# Shaping a nanobody against a cupin domain

The target is a Cupin type-2 domain-containing protein from unclassified Candidatus Rokubacteria.

Target sequence, possibly a single domain: MKWQVGQVLKSIEHRGGRVSLHFRHRDLEVMVVEVEGGSSLVDPSLWGRSSWHLVLQGQAAFHLGNTRWELLPEESVTVDSSTPYTIVNLSPERLRLLSIVRGGSPEVEGR

Starting nanobody binder, numbered sequentially along the chain: DVQLVESGGGVVQPGGSLRLSCVASGYSISSFIMGWYRQAPGKEREKVAHIYDDGRTNYADSAKGRFTISRDESKNTVYLQMNSLRPEDTAAYYCRANVIYTGEDYWGQGTLVTVSS

The predicted pose of the binder on its target:
């Protein structure tokens, strides 16, 4: 199935950004995360799940408590399922990430 | 509770300079991405500059080379030094604090800058 530009399964606006769900299959979700310049994005729905984030545009900082990882375009980071984090746009342009998120285990729902 | 109070606006001739100040209370500015925004009559509010918790800065193209954002943590204050002012810089200037760990925004009441020619 082809997905055209602007076609997303779900889009959530947050303070300073947006999270758009592009693909979901089983416990796998593929998202585009956007953060405005001079802003941070907090999305608790990302916490408690393992994730991988690739910078498509801009520069990012991932804040995990006292730990900070900075990413340039084409750089990526993995975040384990137990770590709350925020995403900061370090660039003047809109930050865009390709984010792949998985449930912590296939049986997280317990149903 | 976070409060931001701007000062330093006024009337200046083209080519002149002004220094804006924004005093924050309630939290240390090290918890924020601090920024200056402006809104001219009939226009949308636009970014001017940001200063991050680690001191790095970003500028809008219209501000590069003329404006400098800085901070003084001991006074919990952020500054915008504006040089080589032009009539198109006429606007209300607003201080913004974006809370790094929550994404919340706080805004000042604004200070008016008028560049008359």
């Amino acid at each position: 199935m082809k997905w055209q530009v602007g076609q997303v399964l779900k889009s959530i606006e947050h303070r300073g950004g947006r999270v758009s769900l592009h693909f979901r299959h089983r416990d796998l979700e593929v998202m585009v995360v956007e953060v405005e310049g001079g802003s941070s994005l907090v999305d608790p729905s990302l916490w408690g799940r393992s994730s991988w984030h690739l910078v498509l545009q801009g520069q990012a900082a991932f804040h995990l408590g006292n730990t900070r990882w900075e990413l340039l375009p084409e750089e990526s980071v993995t975040v384990d399922s137990s770590t709350p984090y925020t995403i900061v746009n370090l660039s003047p342009e809109r930050l865009r990430l390709l984010s792949i998120v998985r449930g912590g285990s296939p049986e997280v729902e317990g149903r | 509770d976070v409060q931001l109070v701007e000062s330093g606006g006024g009337v200046v001739q083209p080519g002149g300079s002004l220094r804006l100040s924004c005093v924050a209370s309630g939290y240390s500015i090290s918890s924020f991405i601090m920024g200056w925004y402006r809104q001219a009559p009939g226009k949308e509010r636009e970014k001017v500059a940001h200063i991050y918790d680690d001191g790095r800065t970003n500028y809008a193209d219209s501000a590069k080379g003329r404006f400098t954002i800085s901070r003084d943590e001991s006074k919990n204050t952020v500054y915008l030094q504006m040089n080589s002012l032009r009539p198109e810089d006429t606007a209300a200037y607003y201080c913004r604090a974006n809370v790094i760990y929550t994404g919340e925004d706080y805004w000042g009441q604004g200070t008016l800058v008028t560049v008359s020619s």

All structures and binding outcomes here are computed predictions, untested by experiment.

## The patch around target residues Gly38 to Ser40

Step 1. Does Ile33Val favour or disfavour binding?

Result: It is predicted to disfavour binding strongly, so the starting sequence remains the working design. Binder Ile33, in CDR1, rests against target Gly38 and Ser39. Valine is just one carbon smaller, yet no reliable binding mode emerges, suggesting that isoleucine's reach matters.

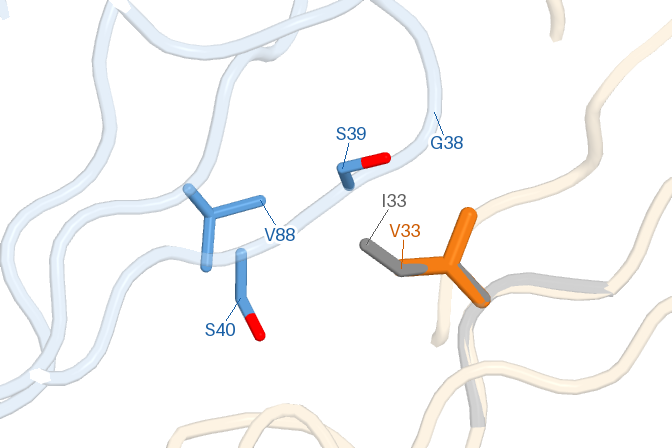
Ile33Val overlaid on the earlier pose, with the old side chain gray, the new one orange, and target Gly38, Ser39, Ser40 and Val88 blue. Only one of the repeated predictions is pictured each time, with dashes for its possible hydrogen bonds; some don't hold up in repeat predictions, and the text doesn't count them.

Step 2. How would you describe the impact of Ile33Asn?

Result: Very negative, by prediction, and Ile33 stays. Asparagine brings a polar amide to where a hydrocarbon meets target Gly38 and Ser39, and the binder's placement becomes uncertain. The site probably needs nonpolar character as well as size.

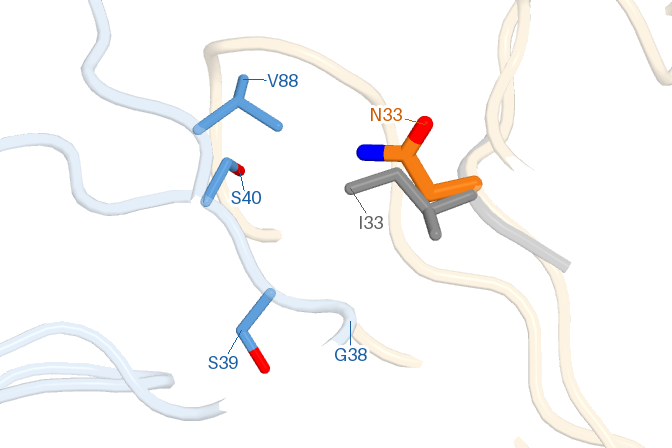
Ile33Asn overlaid on the earlier pose, beside target Gly38, Ser39 and Val88.

Step 3. After Ile100Leu, does binding go down?

Result: Yes, predicted binding goes down, and the substitution is dropped. In CDR3, binder Ile100 leans on target His63 while its backbone hydrogen-bonds to target Ser40. Leucine has the same size but branches differently, and the lack of a convincing complex suggests that shape counts.

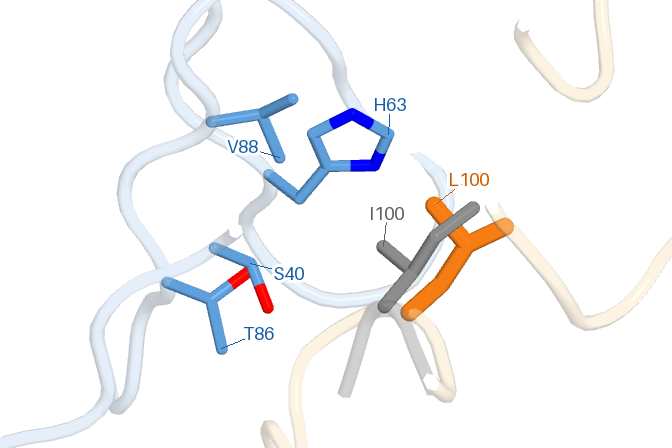
Ile100Leu overlaid on the earlier pose, near target Ser40 and His63.

Step 4. Is Tyr52Asn a neutral change?

Result: No, it is computed to be highly detrimental, and Tyr52 stays. This CDR2 tyrosine lies against target Val88, Asn89 and Leu90 and hydrogen-bonds to the backbone of target Gly38 and Asn89. The variant has no dependable pose, probably because asparagine cannot span that surface.

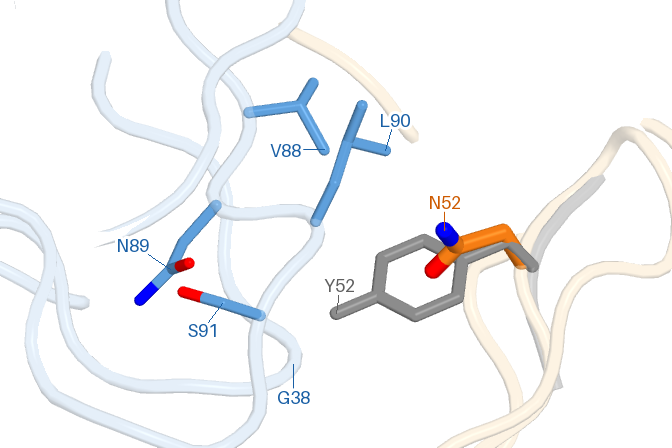
Tyr52Asn overlaid on the earlier pose, with target Gly38, Val88, Asn89 and Leu90.

Step 5. Will Ile100Val let the binder engage more strongly?

Result: No, less strongly in the prediction, so Ile100 remains. Valine keeps the branching of the isoleucine that touches target His63 but is shorter, and its contacts cannot be assigned with confidence. Alongside leucine, this suggests that both length and branching matter.

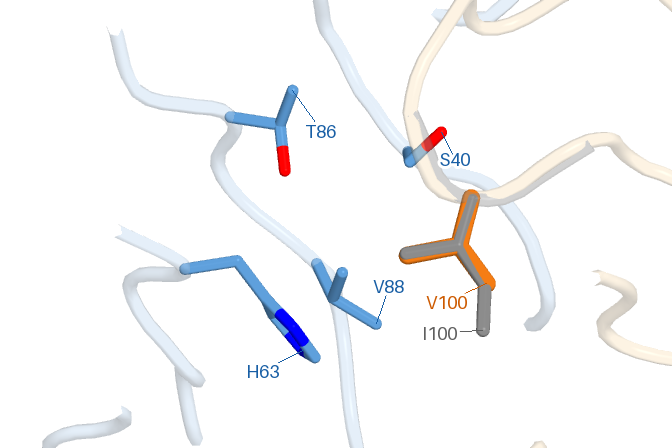
Ile100Val with target Ser40, His63, Thr86 and Val88.

## The CDR2 turn and the CDR3 flanks

Step 6. Would you tag Asp54Trp as better, worse or a tie?

Result: Better, as modelled, and it enters the working design. Binder Asp54 forms a salt bridge with target Arg68 but sits near the like-charged target Glu70. Tryptophan instead covers target His63, Arg68 and Leu90 and hydrogen-bonds to Glu70. Added packing and reduced repulsion plausibly outweigh the lost salt bridge.

Elsewhere, binder Arg56 loses its close approach to target Arg68 and bonds to target Gln59. Framework Lys47 trades a hydrogen bond to target Pro92 for packing there and on target Gly37, and binder Tyr52 loses its bond to target Gly38.

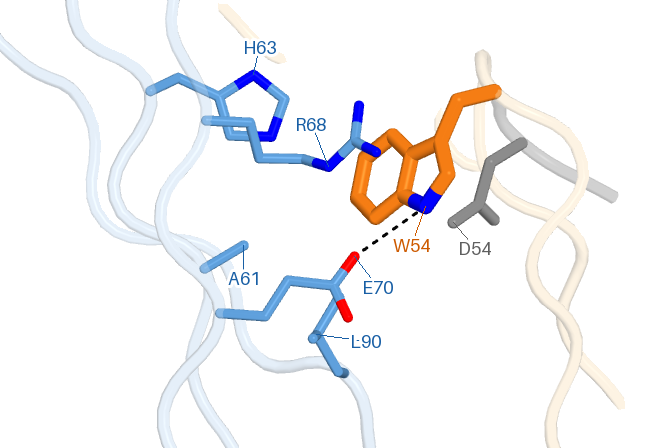
Asp54Trp with target His63, Arg68, Glu70 and Leu90.

Step 7. Does Arg96Ile + Gly103His favour or disfavour binding?

Result: The pair heavily disfavours predicted binding and is discarded. In CDR3, Arg96 hydrogen-bonds to target Ser39 and the backbone of target Gly38, while binder Gly103 only grazes target Arg15, Ser40 and Val42. The variant cannot be placed reliably. Lost hydrogen bonds, added bulk or both could be responsible.

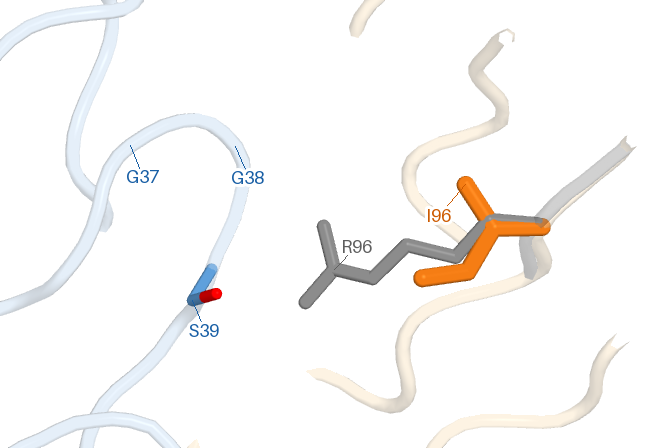
Arg96Ile overlaid on the earlier pose, beside target Gly37, Gly38 and Ser39.

Step 8. How would you describe the impact of Trp54Glu + Arg56Asn?

Result: Positive, by prediction, and both join the working design. Binder Glu54 keeps only tryptophan's packing against target Arg68. Binder position 56 gives up contacts with target Gln59 and Leu90 and a salt bridge with target Glu70, and now hydrogen-bonds to both Arg68 and Glu70. An amide can donate and accept hydrogen bonds, which may suit these opposite charges.

Binder Asp53 also gains a salt bridge with target Arg68, and binder Tyr101 a hydrogen bond to target His63. Neither substitution can be credited alone.

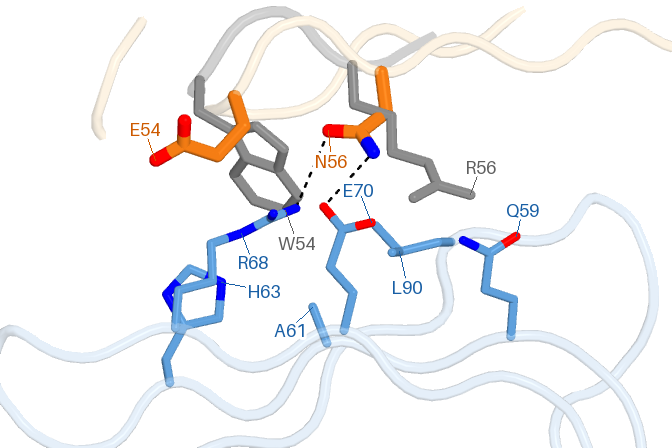
Trp54Glu + Arg56Asn with target Gln59, His63, Arg68, Glu70 and Leu90.

Step 9. After Glu54Asp + Asn56Lys, does binding go down?

Result: Yes, modelled binding falls steeply, so Glu54 and Asn56 stay. Their packing and hydrogen bonds give way to salt bridges, from binder Asp54 to target Arg68 and from binder Lys56 to target Glu70. Each new residue also lies near the like-charged member of that target pair, which may offset the attraction.

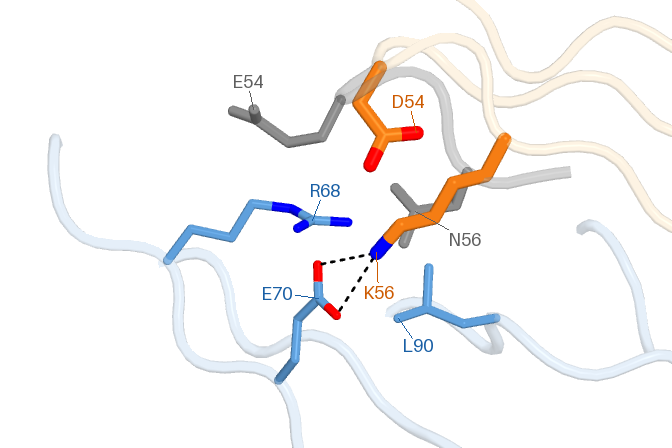
Glu54Asp + Asn56Lys with target Arg68, Glu70 and Leu90.

Step 10. Is Gly103Pro neutral as far as binding goes?

Result: No, it is predicted to be very detrimental, and glycine is kept. Binder Gly103 hardly meets the target, yet proline leaves no trustworthy pose. The contacts do not explain this, though the loop may need glycine's backbone freedom or small size.

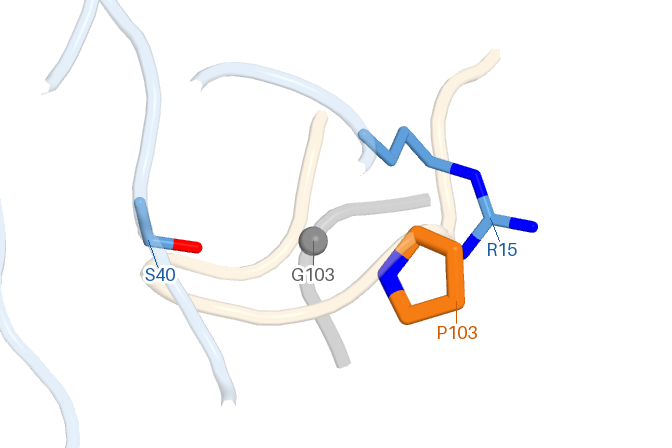
Gly103Pro overlaid on the earlier pose, near target Arg15 and Ser40.

Step 11. Will Asn56Thr let the binder engage more strongly?

Result: No, much weaker engagement is expected, and Asn56 stays. Threonine loses the hydrogen bonds to target Arg68 and Glu70 and makes no lasting contact, so polarity alone seems insufficient. The salt bridge to Arg68 passes from binder Asp53 to binder Glu54, now near the like charge of Glu70. Binder Ile100 also loses its packing on target His63.

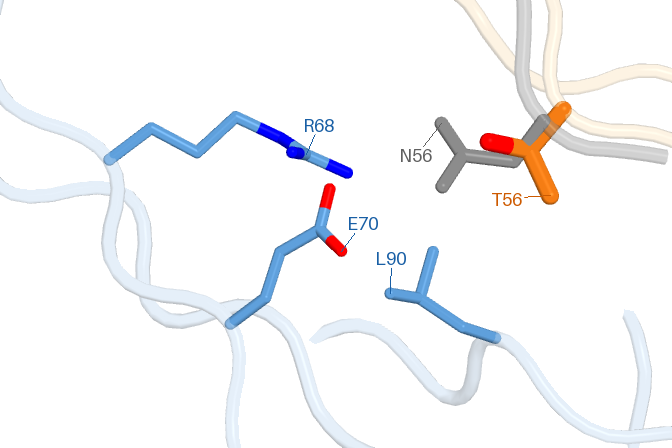
Asn56Thr with target Arg68, Glu70 and Leu90.

## The surface from target His63 to Pro92

Step 12. Is Tyr52Asp better, worse or a tie?

Result: Far worse, as computed, and tyrosine is retained. Aspartate removes the ring that covers target Val88, Asn89 and Leu90, and no clear binding mode remains. As with asparagine, a short polar side chain appears unable to replace tyrosine's packing and hydrogen bonds.

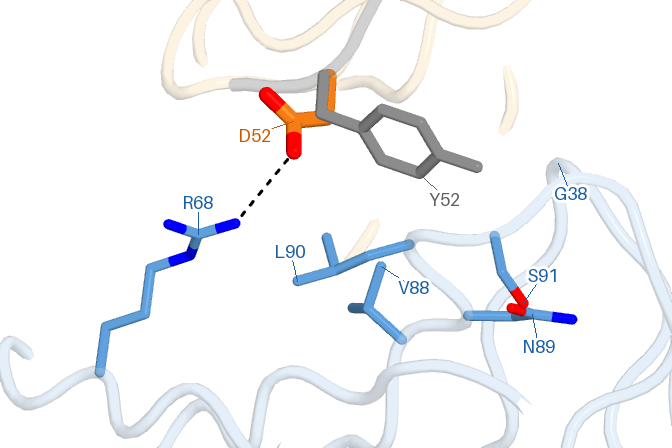
Tyr52Asp with target Gly38, Val88, Asn89 and Leu90.

Step 13. Does Ile100Pro favour or disfavour binding?

Result: It strongly disfavours modelled binding and is set aside. The binder's position becomes uncertain. Proline restricts the backbone and lacks its amide hydrogen, so it may disrupt both the bond to target Ser40 and the fit against target His63.

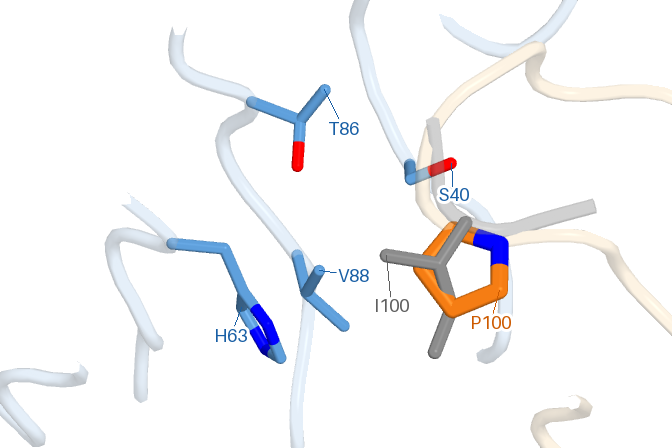
Ile100Pro with target Ser40, His63, Thr86 and Val88.

Step 14. What impact would you expect from Asn58Tyr?

Result: A large negative one is predicted, and Asn58 stays. This CDR2 residue hydrogen-bonds to the backbone of target Leu90 and nestles against target Ser91 and Pro92. Tyrosine yields no credible complex, perhaps because its ring is too large for that close approach.

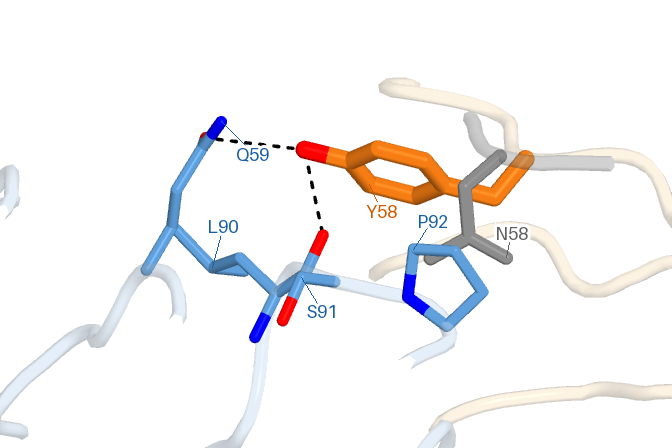
Asn58Tyr with target Leu90, Ser91 and Pro92.

Step 15. After Tyr101Ser, does binding go down?

Result: No, predicted binding goes up instead, and Ser101 joins the working design. The CDR3 tyrosine touches and hydrogen-bonds to target His63, whereas serine merely brushes target Val42 and Thr86. The contacts do not account for the gain, although a smaller residue might let the loop settle more easily.

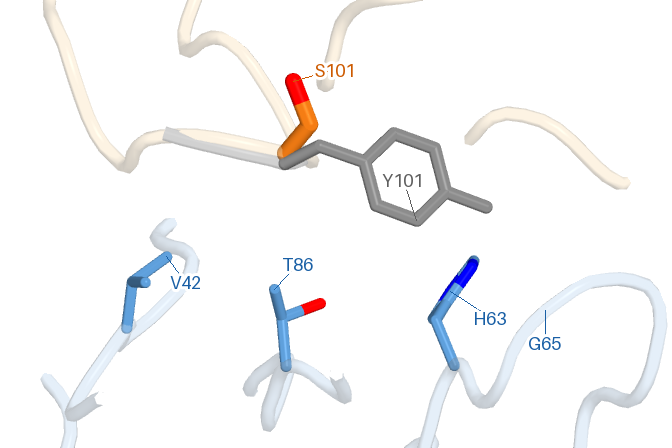
Tyr101Ser with target Val42, His63 and Thr86.

Step 16. Is Asn56Tyr a neutral change?

Result: No, it is modelled as highly detrimental and is not kept. Tyrosine lies against target Leu90 instead of bonding to target Arg68 and Glu70. As with threonine, binder Glu54 takes over the Arg68 salt bridge from binder Asp53 and sits near Glu70. Packing is also lost between binder Asn58 and target Ser91, and between binder Ile100 and target His63. The Asn56 amide seems to help organise its surroundings.

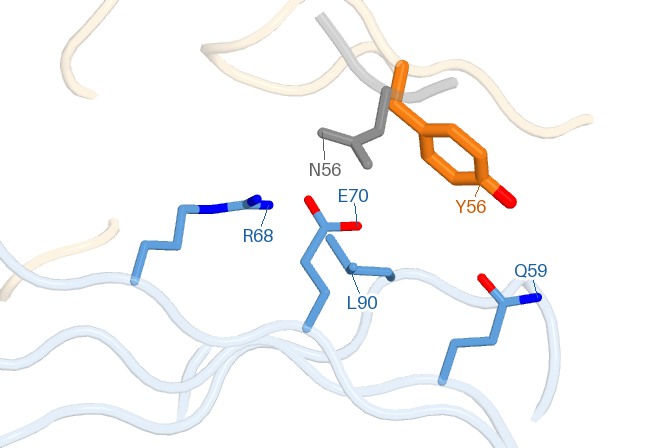
Asn56Tyr with target Gln59, Arg68, Glu70 and Leu90.

Step 17. Will Asp53Glu + Ser101Phe let the binder engage more strongly?

Result: No, less strongly by prediction, so neither is adopted. In CDR2, Glu53 keeps the salt bridge to target Arg68, packs against it and target His63, and hydrogen-bonds to His63. Binder Phe101 also reaches His63, unlike serine, while binder Asn58 loses its packing on target Ser91. Crowding around His63 is possible, but the two effects cannot be separated.

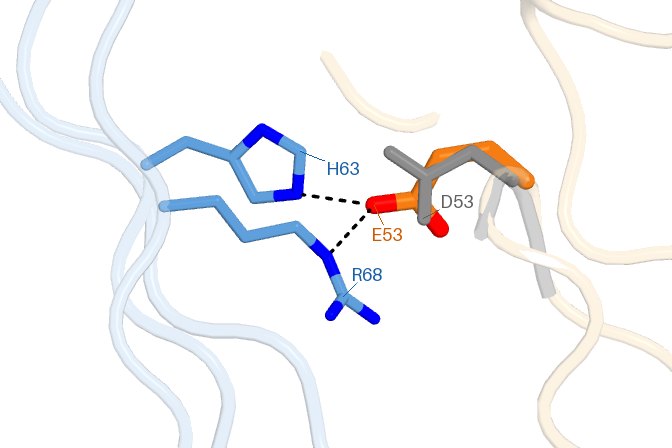
Asp53Glu with target His63 and Arg68.

## The CDR1 contact

Step 18. In the present working design, is Ile33Val better, worse or a tie?

Result: Worse, as predicted, and Ile33 stays. Isoleucine now touches target Gly38, Ser39 and Val88, while valine reaches only Gly38. Binder Tyr52 gains packing on Gly38, but binder Asn56 loses its bond to target Arg68. The penalty is smaller than in step 1, yet again points to isoleucine's reach.

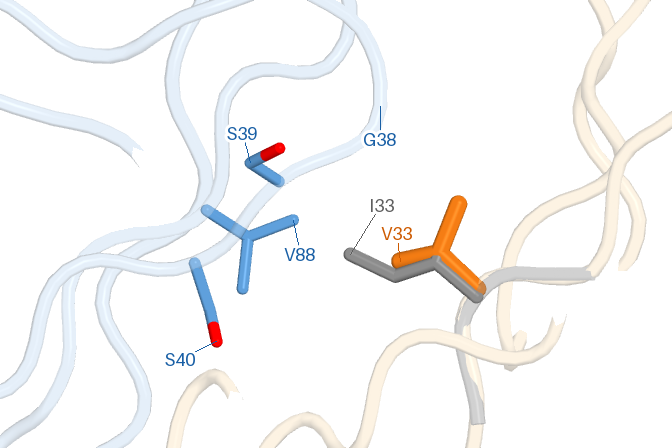
Ile33Val with target Gly38, Ser39, Ser40 and Val88.

## The whole interface

The best design overall carries Asp54Glu + Arg56Asn + Tyr101Ser: DVQLVESGGGVVQPGGSLRLSCVASGYSISSFIMGWYRQAPGKEREKVAHIYDEGNTNYADSAKGRFTISRDESKNTVYLQMNSLRPEDTAAYYCRANVISTGEDYWGQGTLVTVSS

It is predicted to bind far better than the starting nanobody, with moderate confidence in the modelled interface.

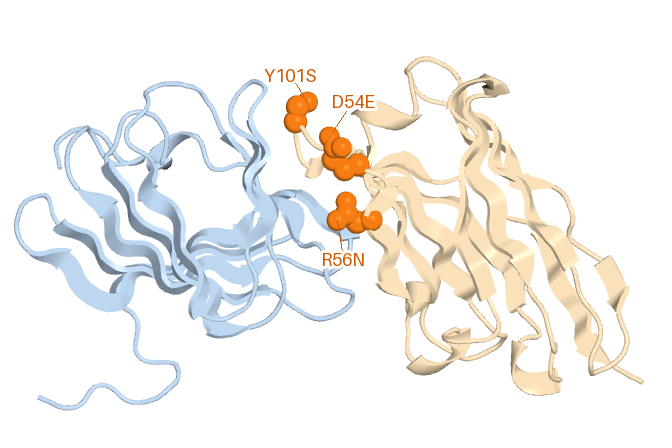
The final complex, with the target pale blue, the binder pale orange and side chains that differ from the start as orange spheres.

The predictions favour a binder that covers the target's Gly38 to Ser40 and Val88 to Pro92 stretches with closely fitted side chains: isoleucine at 33, tyrosine at 52 and a compact amide at 58. In CDR3, Arg96 and Asn98 supply hydrogen bonds, though neither is tested alone, and isoleucine at 100 fits against target His63. Facing target Arg68 and Glu70, the favoured binder arrangement is Asp53 and Glu54 beside a neutral Asn56 that bonds to both charges. A small serine is preferred at binder position 101, and glycine at 103.

The predictions argue against shortening or reshaping the binder's isoleucines at 33 and 100, removing the ring at 52, placing tyrosine at 56 or 58, threonine at 56 or proline at 100 or 103, and pairing Asp54 with Lys56, where each salt bridge brings a like charge close by.